# Side-chain swaps in a minibinder against BglII

An aspartate on a loop of the restriction endonuclease BglII, from Bacillales, marks a site where acidic side chains meet a hydrophobic patch and a lysine-bearing loop. Variants of a 63-residue minibinder were compared against this surface. All structures and binding outcomes here were computed, and none was measured experimentally.

Target sequence: MLTPEIKAEWITNTNCEFYIANEMFHRNAELFLKSYPNLKVDITDRLTQKLEGVNHSIRKKNKRKHKGLTADSVNKVIKDSLKAISNLKFEVEYKDGVLFDSPKTGGFDFALFDEDFNIVNFRNYCFGKKAVFQGIDEWTNELDKRVDWKSAADRLNLPDLTKNAGIDLPIIKKVPTVIGEVQFGNWALAYYDMFKVLHLDNLADLDLLIYITGTGELDSYLSDGNVNYQSMEHIINEYSSILKVPIWLIGLDVKPK

Starting binder sequence: GVEALVREFLETARRFAEGEIDYWEYRFLFRIIFYRLRNEPAATEADAEYVWYSNEEILRAYG

The two are predicted to dock like this:
């Protein structure tokens, strides 16, 4: 039987790997994912990686030392692994019908979305039927921050003002809108995350939520009162009548390699 | 094929317009049909535009 000290050292070294120990599909999320099988494969592959760069913490409780893992380092390792997925954007905020990859608080950890659909929506916000005051300034400022937005605008011949100023350009969505959260923090953040999801879904068509948290041994090395798979499964089931968005809930654990 | 997916969409839209299914079920079924259409090799951009903008009109009228 491994002691807590031996288990913690085992987990925080390169001799362990993450794996998906549990998963749940809410409101037919599995059927939605069948239409986008590469997304499911890519997420699964990046979540089953070697445990490198995870920091452990030593805590004193009743004058005893307990080896654990820092939630921030686990979160960072998982998100860094997901960054290898080329079509994901990170630190994503929804504002005025548009998704912005931004470091501002209140956003989502990652997203997959139709970038052409998104930039046309932003063009319509700036120059369309209900264009905002000083739309040219907003357009210029946001495109200056994002080389990929400039490239997409050029390819799409935006903003297209010669004949279409004051008119919304039509665009169809070719890629689903997927939002992802990686949560190992305090239990109250589960409810905050669900509120953000409900708010976003009310303002836009959210196709899928991917919610990633910990279970098993990984969860045992995090602080008491942290979000975990079992508590999220309970919350999703308890509030199923108002959680109308398809959800893929993922519980990560660790094992020796 | 394309014809079958468009027919499935039109039937789903009829069911929503006539109150047989609610907004949330319609929204889910539409998403499944639309993304299956986007994955259909024979589907053209015009097929996708027809279904997408028809959905927007249906939501405007009955949503």
């Amino acid at each position: 039987m491994l002691t807590p000290e031996i288990k913690a050292e085992w987990i925080t070294n390169t001799n362990c790997e993450f794996y998906i120990a549990n998963e749940m599909f809410h409101r037919n999320a599995e059927l939605f994912l069948k239409s986008y099988p590469n997304l499911k494969v890519d997420i699964t592959d990046r979540l089953t990686q070697k445990l490198e760069g995870v920091n452990h913490s030593i805590r004193k409780k009743n004058k005893r030392k307990h080896k654990g893992l820092t939630a921030d380092s686990v979160n960072k390792v998982i998100k860094d692994s997901l960054k290898a997925i080329s079509n994901l954007k990170f630190e994503v905020e929804y504002k005025d019908g548009v998704l912005f990859d931004s470091p501002k608080t209140g956003g989502f950890d990652f997203a997959l979305f139709d970038e052409d659909f998104n930039i046309v929506n932003f063009r319509n916000y700036c120059f369309g039927k209900k264009a905002v005051f000083q739309g040219i300034d907003e357009w210029t400022n946001e495109l200056d921050k994002r080389v990929d937005w400039k490239s997409a605008a050029d390819r799409l011949n935006l903003p297209d003002l010669t004949k279409n100023a004051g008119i919304d350009l039509p665009i169809i969505k070719k890629v689903p809108t997927v939002i992802g959260e990686v949560q190992f923090g305090n239990w109250a953040l589960a409810y905050y995350d669900m509120f953000k999801v409900l708010h976003l879904d009310n303002l836009a068509d959210l196709d899928l939520l991917i919610y990633i948290t910990g279970t098993g041994e990984l969860d045992s090395y995090l602080s008491d009162g942290n979000v975990n798979y079992q508590s999220m499964e309970h919350i999703i089931n308890e509030y199923s009548s108002i959680l109308k968005v398809p959800i893929w809930l993922i519980g990560l654990d660790v094992k020796p390699k | 094929g394309v014809e079958a997916l468009v027919r499935e969409f039109l039937e789903t839209a009829r069911r929503f317009a006539e109150g047989e299914i609610d907004y949330w079920e319609y929204r889910f079924l539409f998403r499944i049909i639309f993304y299956r259409l986007r994955n259909e090799p024979a589907a053209t951009e015009a097929d996708a535009e027809y279904v997408w903008y028809s959905n927007e009109e249906i939501l405007r009228a009955y949503g």

In the starting model, the binder's helix 2 met the target's acidic Asp201, Asp205 and Asp207 and its hydrophobic Leu31 and Phe32. Helix 3 lay against the target loop from Ile172 to Lys174. Each round swapped binder residues in the current lead, meaning the best design up to that point.

## Round 1: p.Trp24Glu + p.Glu49Tyr

Trp24 on helix 2 had rested against target Lys244, and Glu49 on helix 3 against target Ile172. With both swapped, predicted affinity was lower, and the starting design remained the current lead. The variant could not be placed reliably, so no contacts explained the loss.

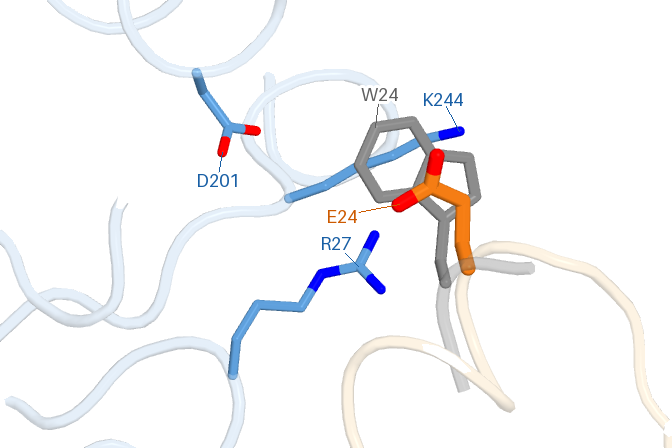
The p.Trp24Glu swap near target Arg27, Asp201 and Lys244, with the old side chain gray, the new one orange and target residues blue. The close-ups each come from a single predicted structure, whose polar contacts are dashed; the text follows the consensus of the predictions, so the two can differ.

## Round 2: p.Tyr53Trp

Tyr53 on helix 3 had touched target Ile172. The swap was predicted to be neutral and was not kept. Tryptophan retained that contact and reached target Pro170, while binder Arg36 gained a hydrogen bond to target Ser35. The extra contact apparently added little.

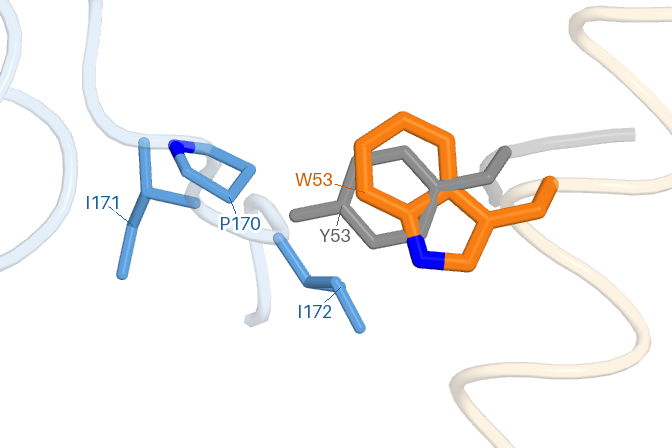
The p.Tyr53Trp swap beside target Pro170, Ile171 and Ile172.

## Round 3: p.Trp24Asp + p.Phe28Trp + p.Tyr35Val + p.Arg38Ile

On helix 2, Trp24 had met target Lys244, Phe28 target Asn28, Leu31 and Pro246, and Arg38 target Lys174. Tyr35 had nestled among target Phe32, Tyr36, Val175 and Pro176, hydrogen bonding to Lys173 and Asp207. The variant was predicted to bind worse and was dropped. It had no dependable pose; lost aromatic packing at position 35 was one possible cause among several.

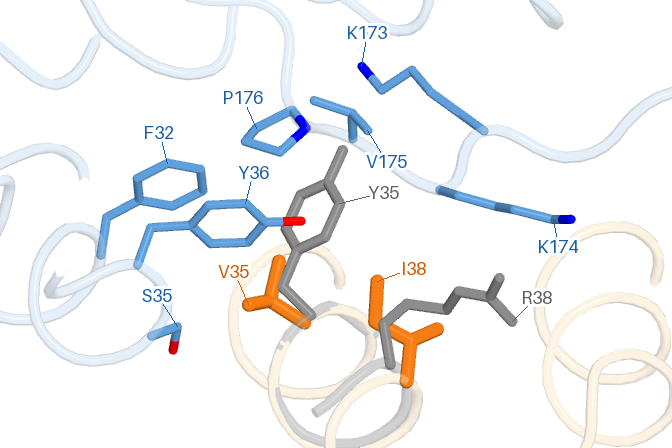
The p.Tyr35Val + p.Arg38Ile swaps laid onto the earlier pose, near target Phe32, Lys174, Val175 and Pro176.

## Round 4: p.Ile32Val + p.Arg36Thr

On helix 2, Ile32 had contacted target Leu31 and Phe32, while Arg36 only grazed target Ser35. Predicted binding was greatly improved, and this variant became the current lead.

Val32 kept only target Leu31, and Thr36 still skimmed target Ser35. Binder Tyr35 gained contact with that serine and lost its hydrogen bond to target Asp207. Smaller side chains may have let the helix settle better, but the contacts did not clearly explain so large a gain or assign it to either swap.

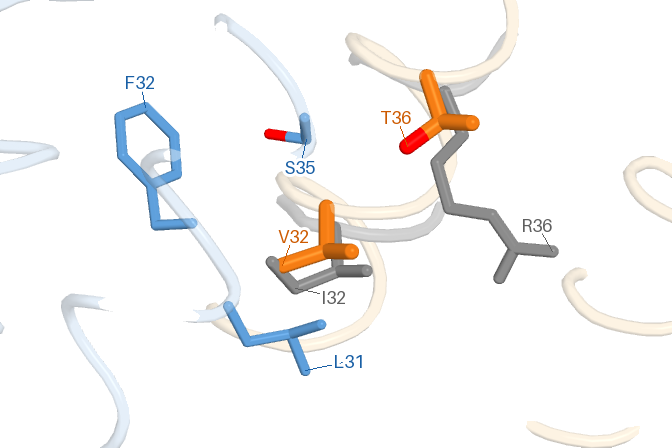
The p.Ile32Val + p.Arg36Thr swaps facing target Leu31, Phe32 and Ser35.

## Round 5: p.Val32Glu + p.Trp52Leu

Val32 had sat against target Leu31, and Trp52 on helix 3 had covered target Ile172 and Lys173. The pair was computed to be strongly unfavorable and was discarded. No reliable pose emerged. A charge against the hydrophobic patch, or loss of the ring over the loop, could have been responsible.

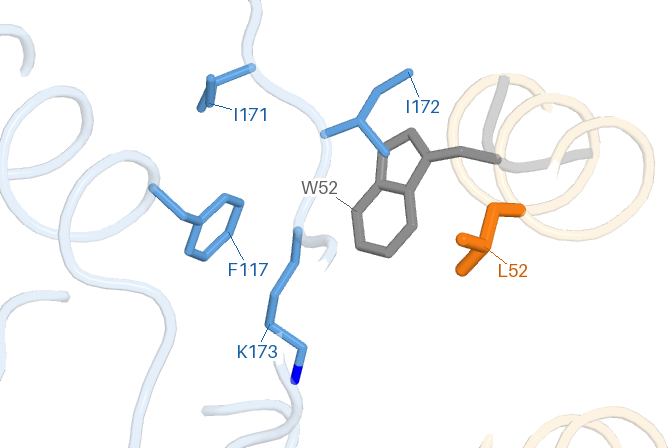
The p.Trp52Leu swap near target Phe117, Ile172 and Lys173.

## Round 6: p.Arg31His

Arg31 on helix 2 had formed salt bridges with target Asp205 and Asp207 and a hydrogen bond to the target's Leu206 backbone. Histidine lowered predicted affinity, so arginine stayed. His31 hydrogen bonded to both aspartates, and the backbone bond passed to binder Arg27. Histidine is shorter and mostly uncharged, which suggested that this acidic spot preferred a full positive charge.

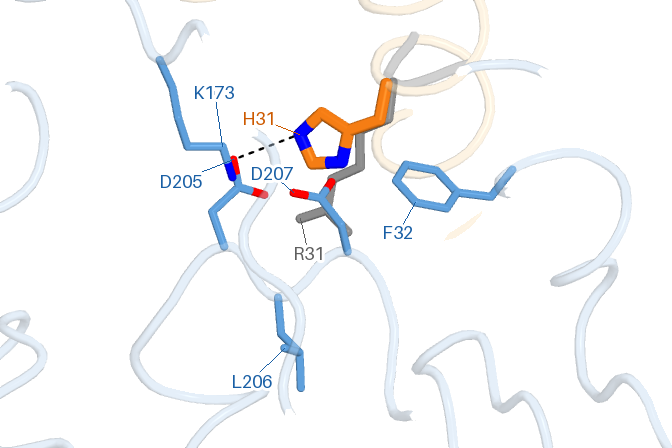
The p.Arg31His swap beside target Asp205, Leu206 and Asp207.

## Round 7: p.Val32Phe + p.Phe34Trp + p.Arg38Tyr + p.Trp52Met

Val32 had touched target Leu31. Along the target loop, binder Phe34 had met Ile172, binder Arg38 Lys174, and binder Trp52 both Ile172 and Lys173. The combination was predicted to bind far worse and was set aside. Its placement was uncertain, so crowding by larger rings on helix 2 remained only a possibility.

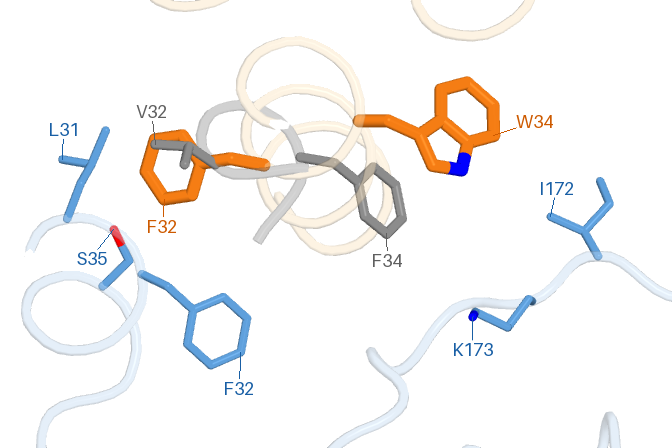
The p.Val32Phe + p.Phe34Trp swaps near target Leu31, Phe32, Ile172 and Lys173.

## Round 8: p.Phe34Tyr

Phe34 on helix 2 had leaned on target Ile172. Tyrosine was predicted to be beneficial and entered the current lead. The ring kept its contact, and the residue gained a hydrogen bond to the backbone of target Lys173. Since only a hydroxyl was added, that bond was the likely source of the gain.

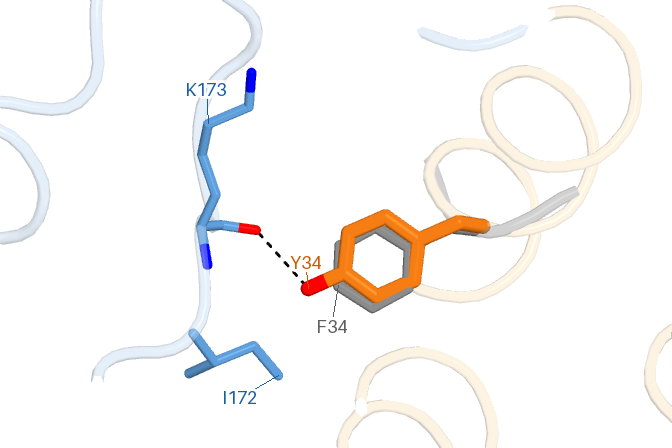
The p.Phe34Tyr swap beside target Ile172 and Lys173.

## Round 9: p.Tyr35Leu + p.Arg38Tyr

Tyr35 had lain among target Phe32, Ser35, Val175 and Pro176, and Arg38 against the similarly charged target Lys174. Predicted binding was sharply reduced, and neither swap was kept. The model gave no trustworthy pose. Leucine may have fitted the space less well than a flat ring, though the change at 38 could also have mattered.

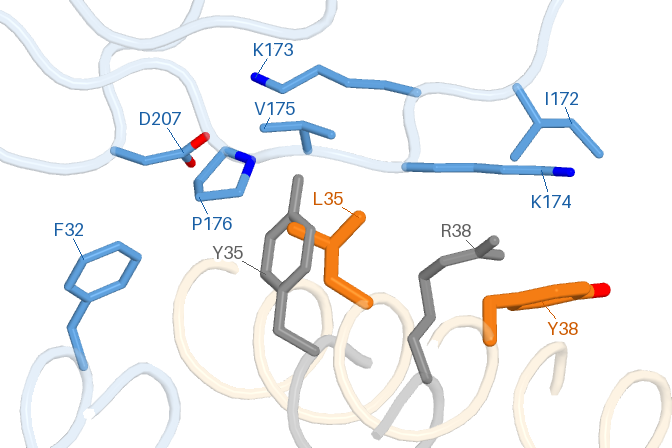
The p.Tyr35Leu + p.Arg38Tyr swaps near target Phe32, Lys174, Val175 and Pro176.

## Round 10: p.Trp24Asp + p.Arg31Lys + p.Asn39Gln + p.Trp52Tyr

Trp24 had met target Lys244, and Arg31 had bridged target Asp205 and Asp207. Asn39 had hydrogen bonded to the backbone of target Ser35, and Trp52 had covered target Ile172 and Lys173. Predicted affinity was higher, and all four swaps passed into the current lead.

Asp24 formed a salt bridge with target Lys244. Lys31 preserved arginine's salt bridges and backbone bond while adding contact with target Phe32. Gln39 traded its hydrogen bond for contact with target Pro37. Tyr52 kept the loop contacts and bonded to the backbone of target Lys173, and binder Glu45 regained a salt bridge to target Lys174. Better polar pairing plausibly helped, but no swap could be credited alone.

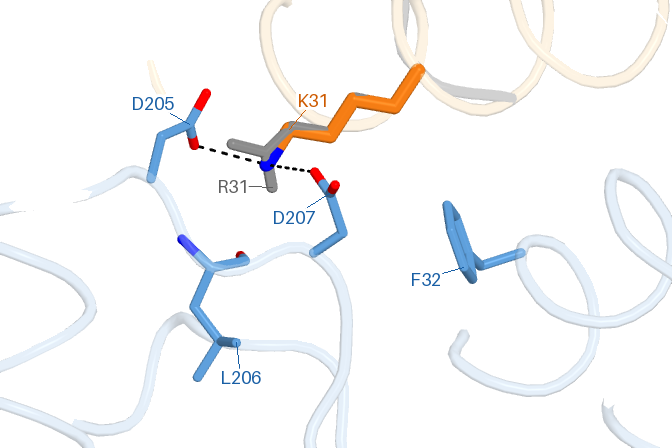
The p.Arg31Lys swap among target Phe32, Asp205, Leu206 and Asp207.

## Round 11: p.Tyr34Phe + p.Tyr35Ser

Tyr34 had bonded to the backbone of target Lys173, and Tyr35 had contacted target Phe32, Ser35, Val175 and Pro176. The swaps were predicted to be highly deleterious, and the current lead stood. No pose was reliable. The pair removed the hydroxyl favored in round 8, and the small serine probably left a gap.

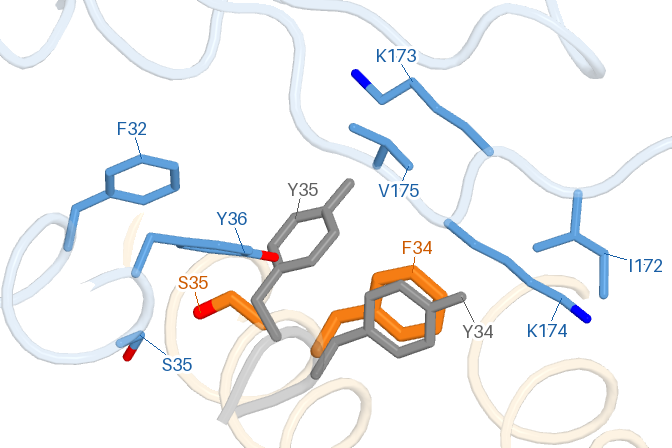
The p.Tyr34Phe + p.Tyr35Ser swaps near target Phe32, Ile172, Lys173 and Val175.

## Round 12: p.Tyr35Val + p.Arg38Met + p.Glu49Lys + p.Tyr53His

Tyr35 had sat by target Phe32 and Val175, Arg38 by target Lys174, and Glu49 and Tyr53 by target Ile172. Predicted affinity was much lower, so the variant was dropped. It could not be positioned with confidence. Losing the ring at 35, or adding lysine near an already basic loop, might have contributed.

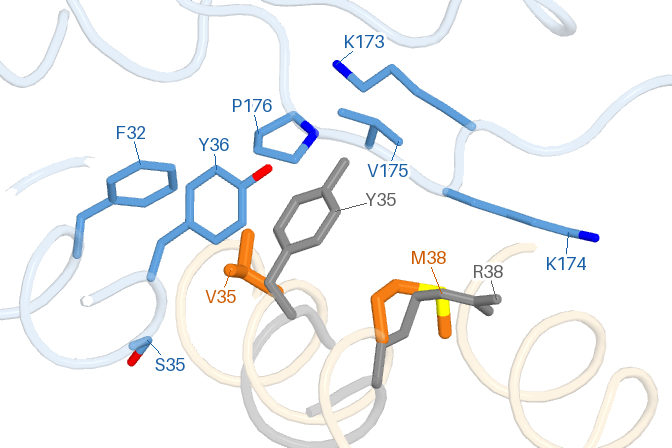
The p.Tyr35Val + p.Arg38Met swaps near target Phe32, Lys174, Val175 and Pro176.

## Round 13: p.Arg27Asn + p.Tyr35Glu + p.Arg38Val + p.Glu49Leu

Binder Arg27 had formed salt bridges with target Asp201 and Asp205. Tyr35 had occupied the target's hydrophobic patch, with Arg38 on target Lys174 and Glu49 on target Ile172. This set was computed to be very unfavorable and was not carried forward. Although no pose was dependable, removing positive charge and adding a carboxylate near the target's aspartates seemed a poor match.

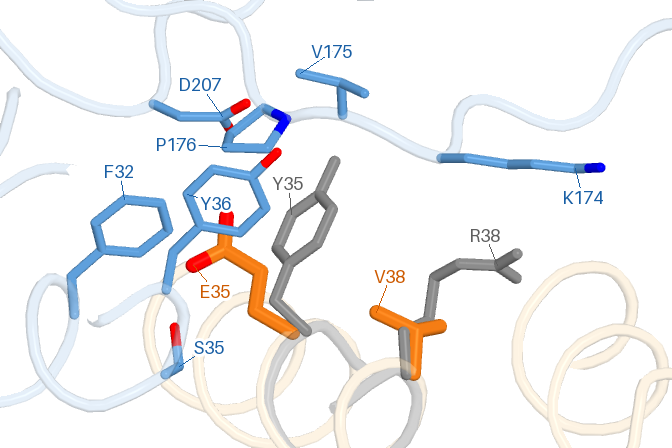
The p.Tyr35Glu + p.Arg38Val swaps laid onto the earlier pose, near target Phe32, Lys174 and Asp207.

## Round 14: p.Arg38Tyr + p.Gln39Trp

On helix 2, Arg38 had touched target Lys174, and Gln39 target Pro37. The variant was predicted to bind much worse, leaving the current lead in place. Tyr38 still met the lysine, now without a like charge, and Trp39 contacted target Tyr36 and Pro37. These contacts did not explain the loss.

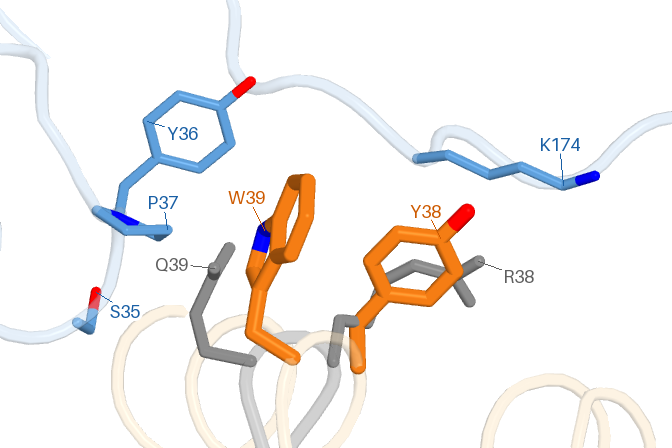
The p.Arg38Tyr + p.Gln39Trp swaps beside target Tyr36, Pro37 and Lys174.

## Round 15: p.Gln39Lys

Gln39 had rested on target Pro37. With lysine there, predicted binding was reduced, and glutamine was retained. Lys39 contacted target Tyr36 instead, and binder Tyr35 lost touch with target Ser35. The longer, charged side chain may have disturbed local packing.

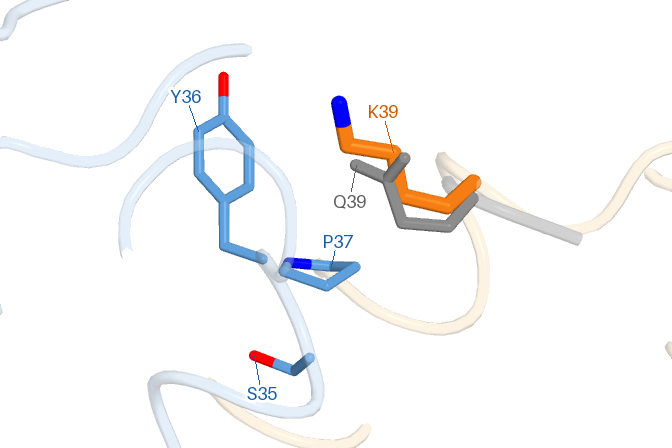
The p.Gln39Lys swap beside target Ser35, Tyr36 and Pro37.

## Round 16: p.Val32Asn + p.Thr36His + p.Arg38Tyr + p.Tyr53Phe

Val32 had met target Leu31, Arg38 target Lys174, and Tyr53 target Ile172, while Thr36 brushed target Ser35. Together the swaps were predicted to be strongly deleterious, and none was adopted. The binding geometry was unresolved. A polar asparagine facing leucine was a plausible cost, but was not tested alone.

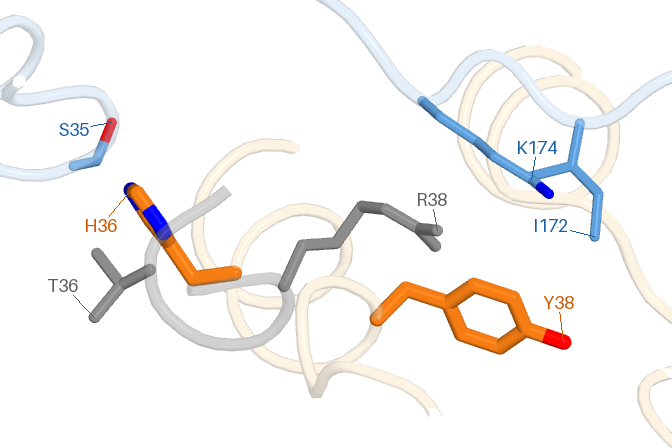
The p.Thr36His + p.Arg38Tyr swaps laid onto the earlier pose, near target Ser35, Ile172 and Lys174.

## Round 17: p.Lys31Arg + p.Tyr35Phe + p.Thr36Arg + p.Glu49Ala

Lys31 had paired with target Asp205 and Asp207, and Tyr35 had met target Phe32, Ser35, Val175 and Pro176. Thr36 had grazed target Ser35, and Glu49 had touched target Ile172. Predicted affinity was far lower, and the current lead held.

Arg31 and Arg36 matched the contacts of their predecessors, but Phe35 lost target Ser35 and Ala49 scarcely reached target Ile172. Binder Glu45 and Tyr52 also lost their polar bonds to the target loop. A looser hold on that loop may have caused the drop.

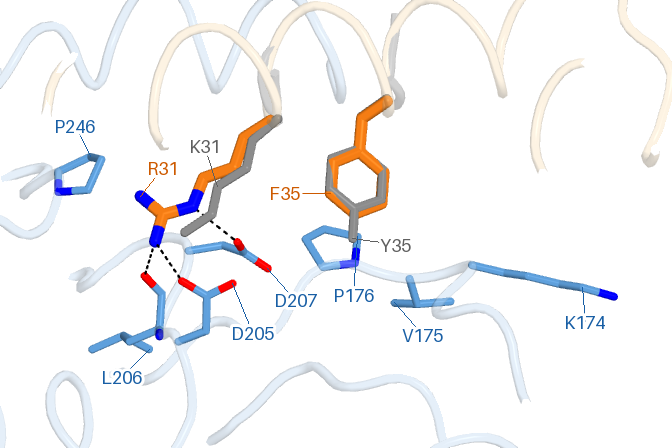
The p.Lys31Arg + p.Tyr35Phe swaps near target Val175, Pro176, Asp205 and Asp207.

## The resulting design

The round 10 variant ranked best overall. It had a confidently modelled interface and was predicted to bind far better than the start, carrying p.Trp24Asp + p.Arg31Lys + p.Ile32Val + p.Phe34Tyr + p.Arg36Thr + p.Asn39Gln + p.Trp52Tyr.

Final binder sequence: GVEALVREFLETARRFAEGEIDYDEYRFLFKVIYYTLRQEPAATEADAEYVYYSNEEILRAYG

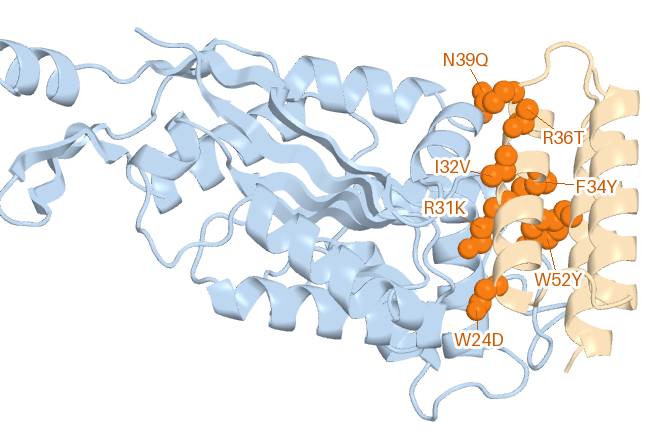
The final complex, with the target pale blue, the binder pale orange and side chains that differ from the start as orange spheres.

## What this target wants from a binder

The predictions favored lysine or arginine at binder position 31, facing target Asp205 and Asp207, with binder Arg27 alongside. At the hydrophobic patch, the best design used Phe28, a compact Val32 and Tyr35, flanked by Thr36. Along the target's Ile172 to Lys174 loop, Tyr34 and Tyr52 bonded to the backbone, Glu45 supplied a countercharge, and Glu49 and Tyr53 added packing. Asp24 paired with target Lys244. Of the retained swaps, only tyrosine at 34 was favored in isolation.

The clearest things to avoid were histidine at 31 and lysine at 39, each of which lowered predicted affinity alone. Every variant that replaced Tyr35 or Arg38, or put a polar or aromatic residue at 32, was also predicted to bind worse, though always with other swaps present. The predictions thus favored keeping position 32 small and nonpolar and leaving Tyr35 and Arg38 in place, despite that arginine's closeness to target Lys174.